# Changing a minibinder against an Aquisalimonas DUF488 protein

The target is a DUF488 domain-containing protein from Aquisalimonas.

Target sequence: MQRLVTIGYERATMEAFLQALQVAGIDVLVDVRQAPVSRRAGFSRRQLADALAASGIEYRHEGALGAPKPIRDAVKAGGDYATFFQAYEAHLATRSDRVDGLVSDLADSSVALMCYERDVAICHRGTVAREIGRRTGLEPVHLQP

Starting binder: QFLSEEARRELKILVRRLRENGPMSAKEEMDAFYALFEQFFEQALENGNSDEELDALEKLFDEEIEYIKEEQ

Every structure and binding verdict here comes from computation, not experiment.

## D31N/L45H

What does D31N/L45H do to the starting design? It gives what is expected to be a weaker binder. The changes remove a charge and a hydrophobic side chain from the binder's second helix, but neither design has a reliable placement on the target, so contacts offer no explanation. The start remains the running best.

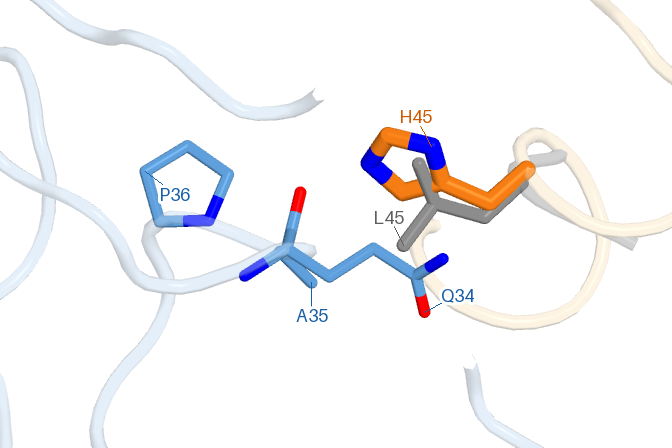
L45H near the target's Gln34, Ala35 and Pro36, with the old binder overlaid on the new pose, the old side chain gray, the new one orange and target residues blue. Dashes in these pictures mark polar contacts in a single prediction; the text counts only contacts that most of the models share.

## Y34W/L54Q

How does Y34W/L54Q compare? Weaker binding than the start is expected. The binder gets a larger ring in its second helix and a polar side chain in its third, but how it sits on the target remains uncertain. Both changes are dropped.

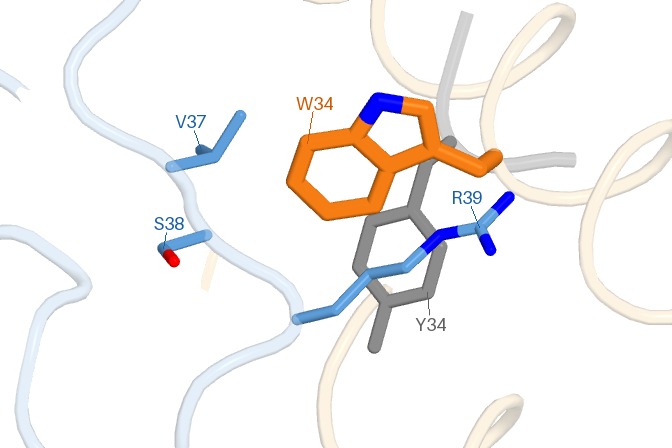
Y34W beside the target's Val37, Ser38 and Arg39.

## D31F

What about D31F on its own? This is expected to be a weaker binder. An aromatic ring replaces the acid at binder position 31, with no trustworthy pose to show why that hurts. The start is kept.

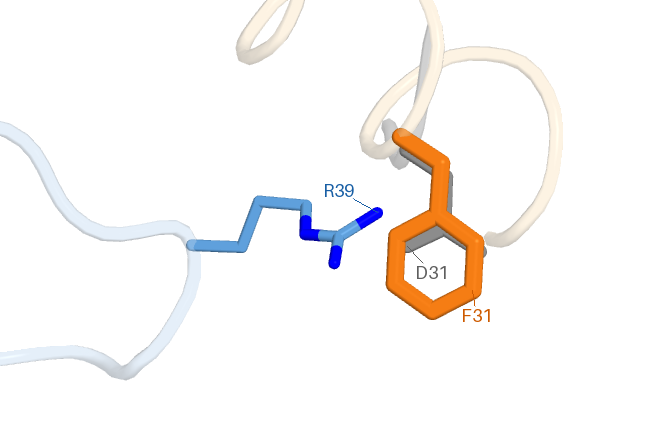
D31F near the target's Arg39, with the old binder superimposed on the new pose.

## E42I/K59D

Where does E42I/K59D lead? To a design expected to be a much stronger binder. Where there was no dependable pose, Ile42 in the binder's second helix now rests against the target's loop residues Gln34 and Ala35. In the third helix, Asp59 forms a salt bridge with the target's helical Arg46.

Isoleucine suits close nonpolar packing, and aspartate attracts an arginine that lysine would repel. Either or both could account for the gain, and the pair becomes the running best.

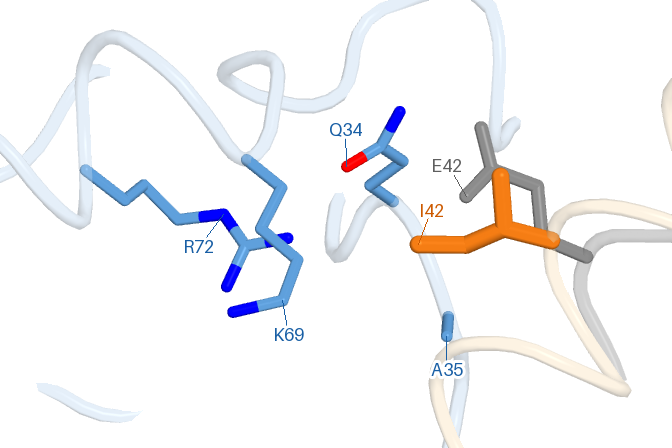
E42I among the target's Gln34, Ala35, Lys69 and Arg72.

## F41M

Does F41M alter the prediction? Yes, a stronger binder is expected. Like the phenylalanine before it, the binder's Met41 lies against the target's Pro36 and Val37, while the binder's Leu54 gains packing with the target's Arg45. Flexible methionine may let the helices settle more closely than a rigid ring does. The change carries forward.

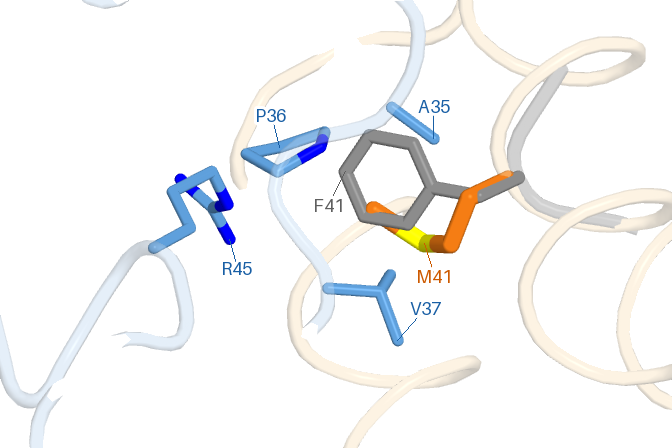
F41M with the target's Ala35, Pro36, Val37 and Arg45.

## Y34H

What follows from Y34H? The design is expected to bind more weakly than the running best. Tyr34, in the binder's second helix, lies along the target's loop at Val37, Ser38 and Arg39, whereas histidine reaches only Arg39. The smaller, more polar ring probably fits this surface less well, and tyrosine stays.

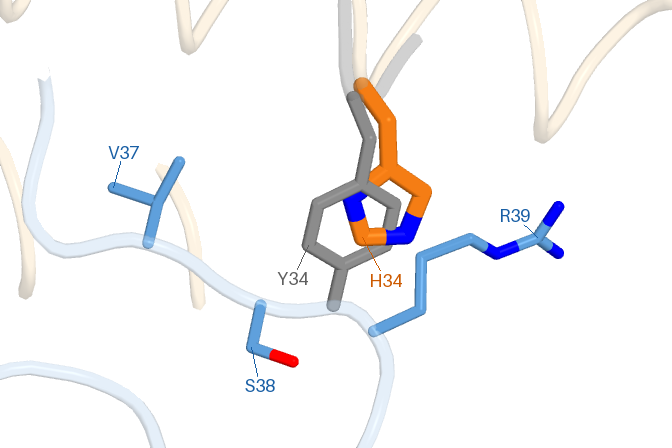
Y34H alongside the target's Val37, Ser38 and Arg39.

## E53D

Does E53D matter? Expected binding is about the same. Position 53, in the binder's third helix, has no lasting contact with the target as either acid, so shortening it plausibly costs and gains little. The running best keeps Glu53.

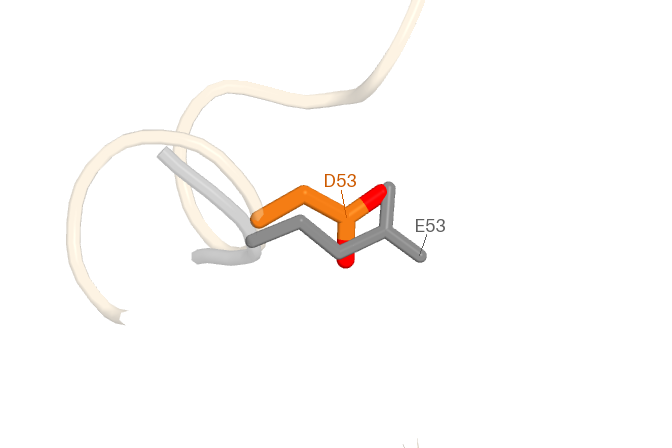
E53D, with no target residue near enough to draw.

## Q39D/D62E

How does Q39D/D62E fare? It is expected to be a stronger binder. Gln39, in the binder's second helix, had no stable partner, but Asp39 forms a salt bridge with the target's helical Lys69. In the third helix, the longer Glu62 keeps the bridge that aspartate made to the target's Arg46. The binder's Met30 also comes to lean on the target's Arg39.

The new charge pair is a tempting explanation, though this step cannot separate the changes. Both enter the running best.

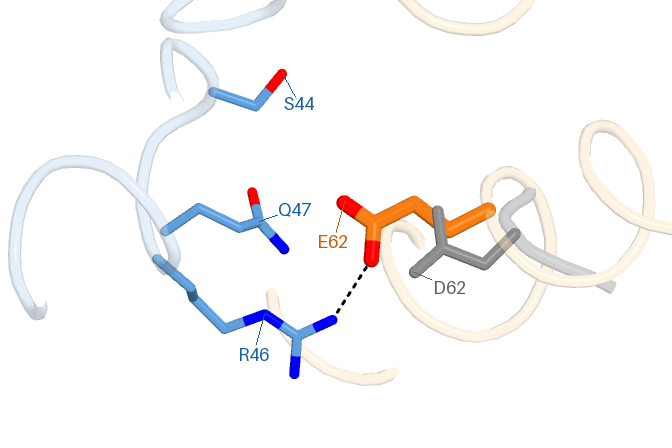
D62E near the target's Ser44, Arg46 and Gln47.

## Y34A

What happens with Y34A? A much weaker binder is expected. Alanine still touches the target's Arg39 but gives up Val37 and Ser38. The binder's Ile42 also loses the target's Ala35, and its Asp55 loses a salt bridge to Arg46.

New contacts from the binder's Glu38 and Glu58 do not compensate. The tyrosine ring appears to help seat the wider interface, and it is retained.

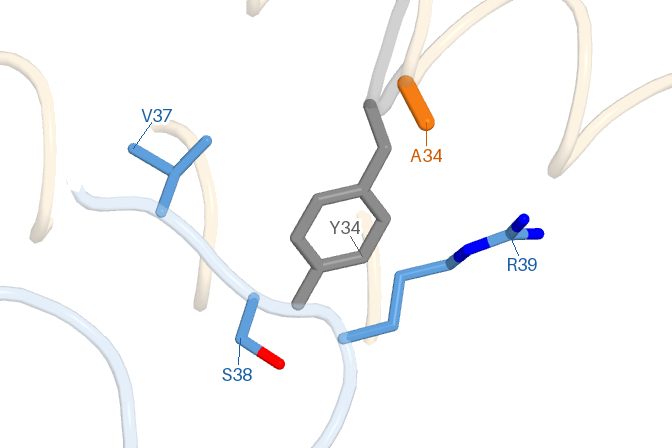
Y34A facing the target's Val37, Ser38 and Arg39.

## Y34H/A35D

And Y34H/A35D? This design is expected to be a far weaker binder. Here His34 keeps the tyrosine's contacts with the target's Val37, Ser38 and Arg39. The binder's Ala35 only grazed the target's Lys69, while Asp35 forms a salt bridge with it.

These contacts look favorable and do not explain the result, a reminder that an added salt bridge need not mean a better design. Neither change is kept.

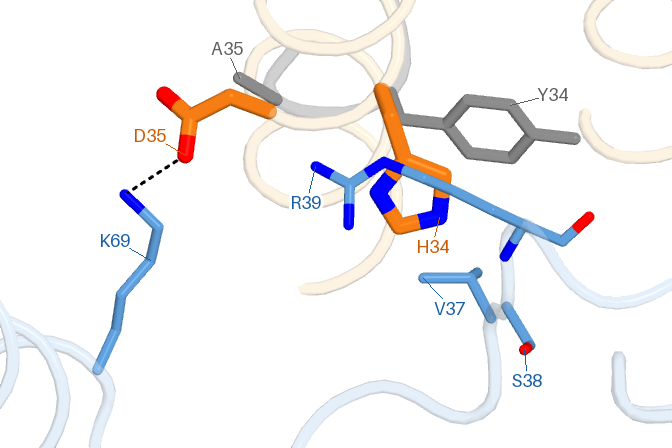
Y34H/A35D with the target's Val37, Ser38, Arg39 and Lys69.

## F33M/Y34H

What comes of F33M/Y34H? Binding is expected to be weaker. Binder position 33 has no consistent target contact as phenylalanine or methionine. His34 loses the target's Val37 and Ser38, and the binder's Met30 slips off the target's Arg39. This resembles the cost of Y34H alone, although Met33 may contribute. The running best stands.

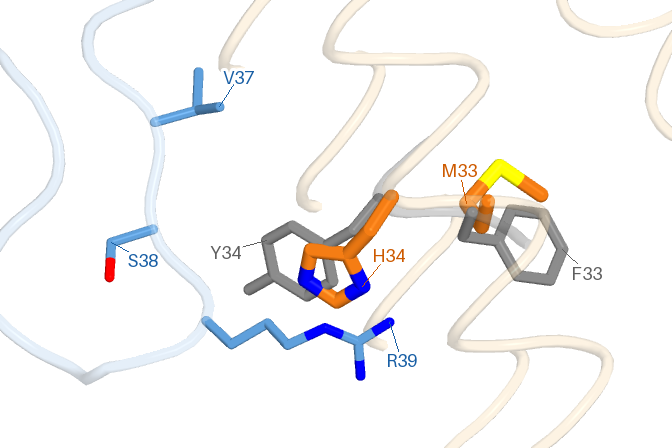
F33M/Y34H near the target's Val37, Ser38 and Arg39.

## E62A

How does the design respond to E62A? It is expected to be a weaker binder. Alanine cannot replace the salt bridge from the binder's Glu62 to the target's Arg46. The binder's Asp55 gains contacts with that arginine, but its Met30 and Ile42 lose the target's Arg39 and Ala35, respectively. This single change suggests that the acid is useful even with other acids nearby, so Glu62 stays.

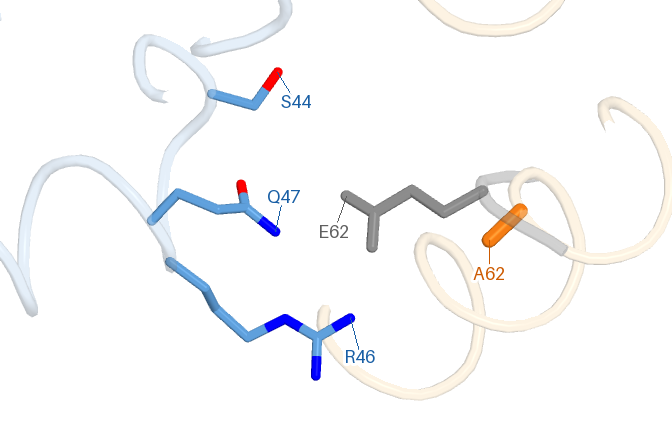
E62A near the target's Ser44, Arg46 and Gln47.

## F2P/F37E

What is the effect of F2P/F37E? The expectation is a weaker binder. Position 2, in a loop at the binder's start, has no regular target contact either way. In the second helix, Glu37 touches the target's Val37 as Phe37 did, but a charged side chain is a poor partner for valine.

The binder's Tyr34 also loses that valine, and its Met30 loses the target's Arg39. Glu37 is the likelier cause, though it is not isolated. Both changes are discarded.

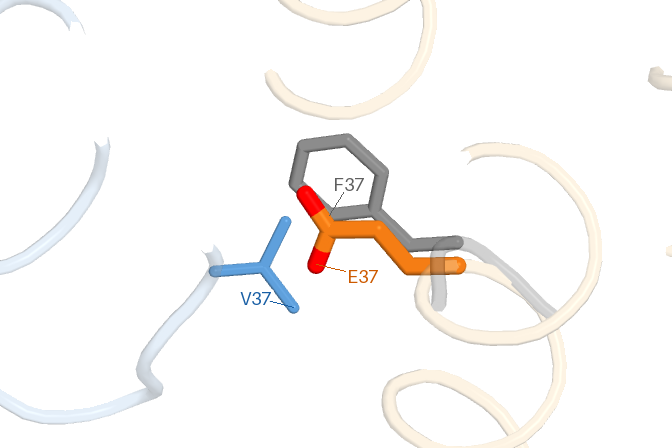
F37E against the target's Val37.

## E20N/F37E

How about E20N/F37E? Weaker binding is expected for this pair. Position 20, in the binder's first helix, holds no target contact before or after. Glu37 again replaces phenylalanine against the target's Val37, and the binder's Tyr34 now loses both Val37 and Ser38.

A new hydrogen bond from the binder's Glu62 to the target's Gln47 is not enough to offset this. The repeated pattern suggests that Phe37 supports the packing around Tyr34, and the running best is unchanged.

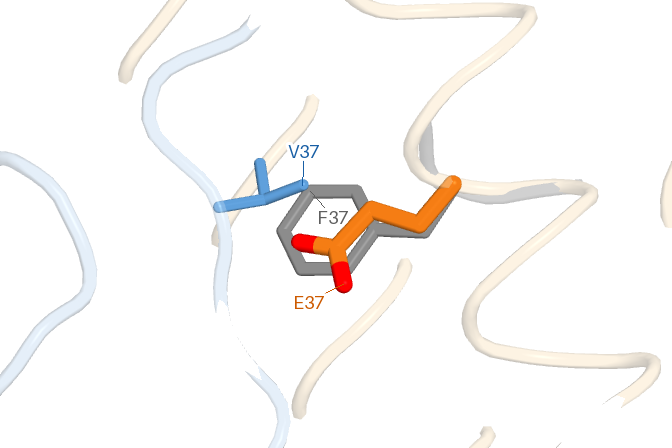
F37E next to the target's Val37.

## Y34H/F40Y

What does Y34H/F40Y bring? A design expected to bind much more weakly. His34 retains only the target's Arg39, and the binder's Met30 loses that arginine. Position 40, in the binder's second helix, has no persistent target contact with either ring. Its new hydroxyl might disturb the binder's own packing, but the contacts leave the size of the drop unexplained. The pair is set aside.

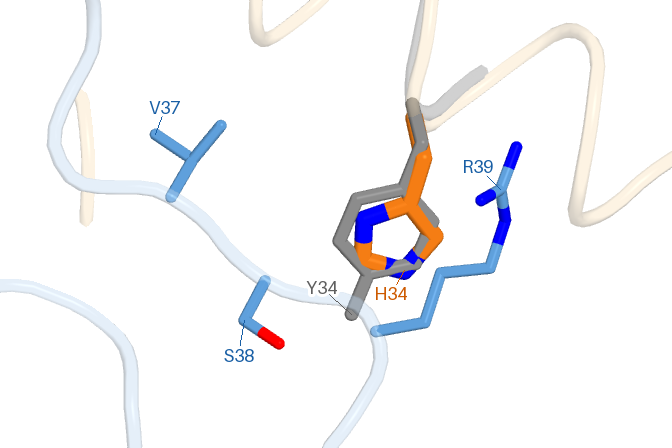
Y34H by the target's Val37, Ser38 and Arg39.

## E6A/Y34H

Where does E6A/Y34H land? It is expected to be a much weaker binder. Neither glutamate nor alanine at position 6, in the binder's first helix, steadily touches the target. His34 again misses the target's Val37 and Ser38. That loss fits the direction of the result, but does not show why it is so large. The running best keeps Glu6 and Tyr34.

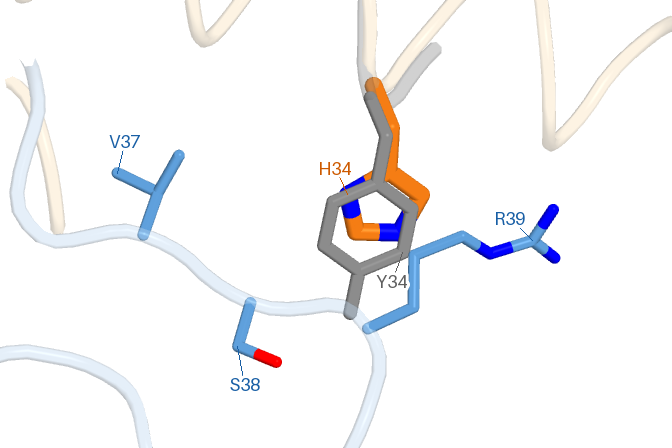
Y34H opposite the target's Val37, Ser38 and Arg39.

## K27R/E58D

What does K27R/E58D do? Despite preserving both charges, it is expected to be a far weaker binder. Arg27, in the binder's second helix, keeps a positive charge near the target's Arg39, as lysine did. In the third helix, Asp58 bridges to the target's Arg45 and Arg46 and packs against Arg46, just as glutamate did.

The binder's Asp55, however, loses its bridge to Arg46, while Met41 gains the target's Ala35. The shorter acid may shift the charge network, or the bulkier arginine may fit poorly. Neither change is adopted.

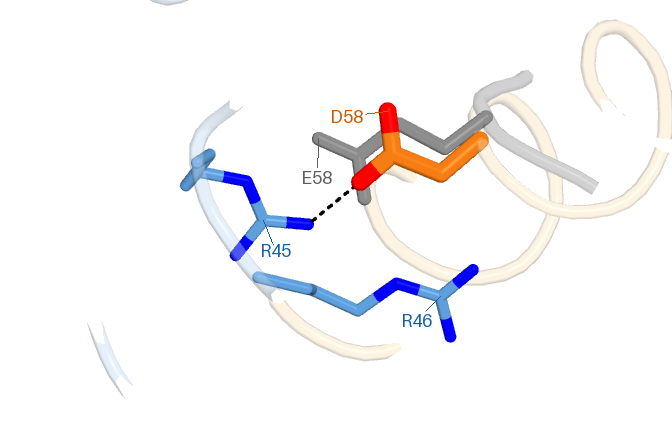
E58D with the target's Arg45 and Arg46.

## The resulting design

The best design overall carries Q39D/F41M/E42I/K59D/D62E. It has a confidently predicted interface and is expected to be a much stronger binder than the start.

Final binder: QFLSEEARRELKILVRRLRENGPMSAKEEMDAFYALFEDFMIQALENGNSDEELDALEDLFEEEIEYIKEEQ

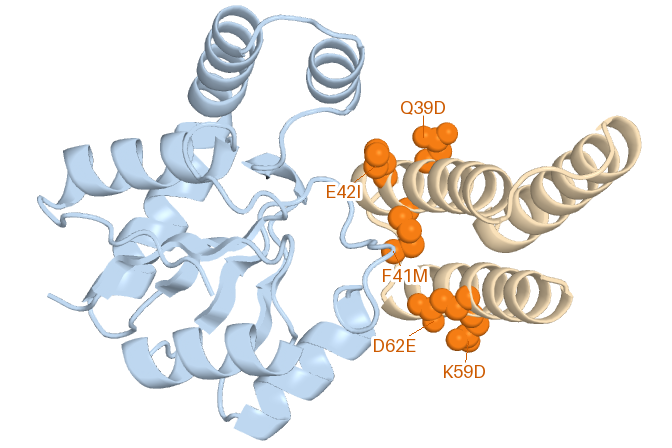
The final complex, with the target pale blue, the binder pale orange and side chains that differ from the start as orange spheres.

## What this target wants

The predictions favor hydrophobic and aromatic side chains along the target's loop from Gln34 to Arg39. The binder's second helix supplies them: Tyr34 covers Val37 through Arg39, Phe37 and Met41 meet Val37, Ile42 packs against Gln34 and Ala35, and Met30 rests on Arg39. Nearby, the binder's Leu45 and Leu54 contact the target's His61 and Arg45, respectively.

Around this patch, the predictions favor acids facing the target's positive charges. The binder's Asp55, Glu58, Asp59 and Glu62 gather around Arg46, with Asp55 and Glu58 also reaching Arg45. Its Asp31, Glu38 and Asp39 pair with the target's Arg39, Arg72 and Lys69, respectively. Several of these positions are never changed alone in a well-defined pose, so their individual worth is uncertain.

The clearest things to avoid are shrinking the binder's Tyr34 and removing the acid at position 62. Designs with glutamate at binder position 37 are also predicted to bind more weakly, and neither an extra salt bridge nor a charge-preserving swap is automatically safe.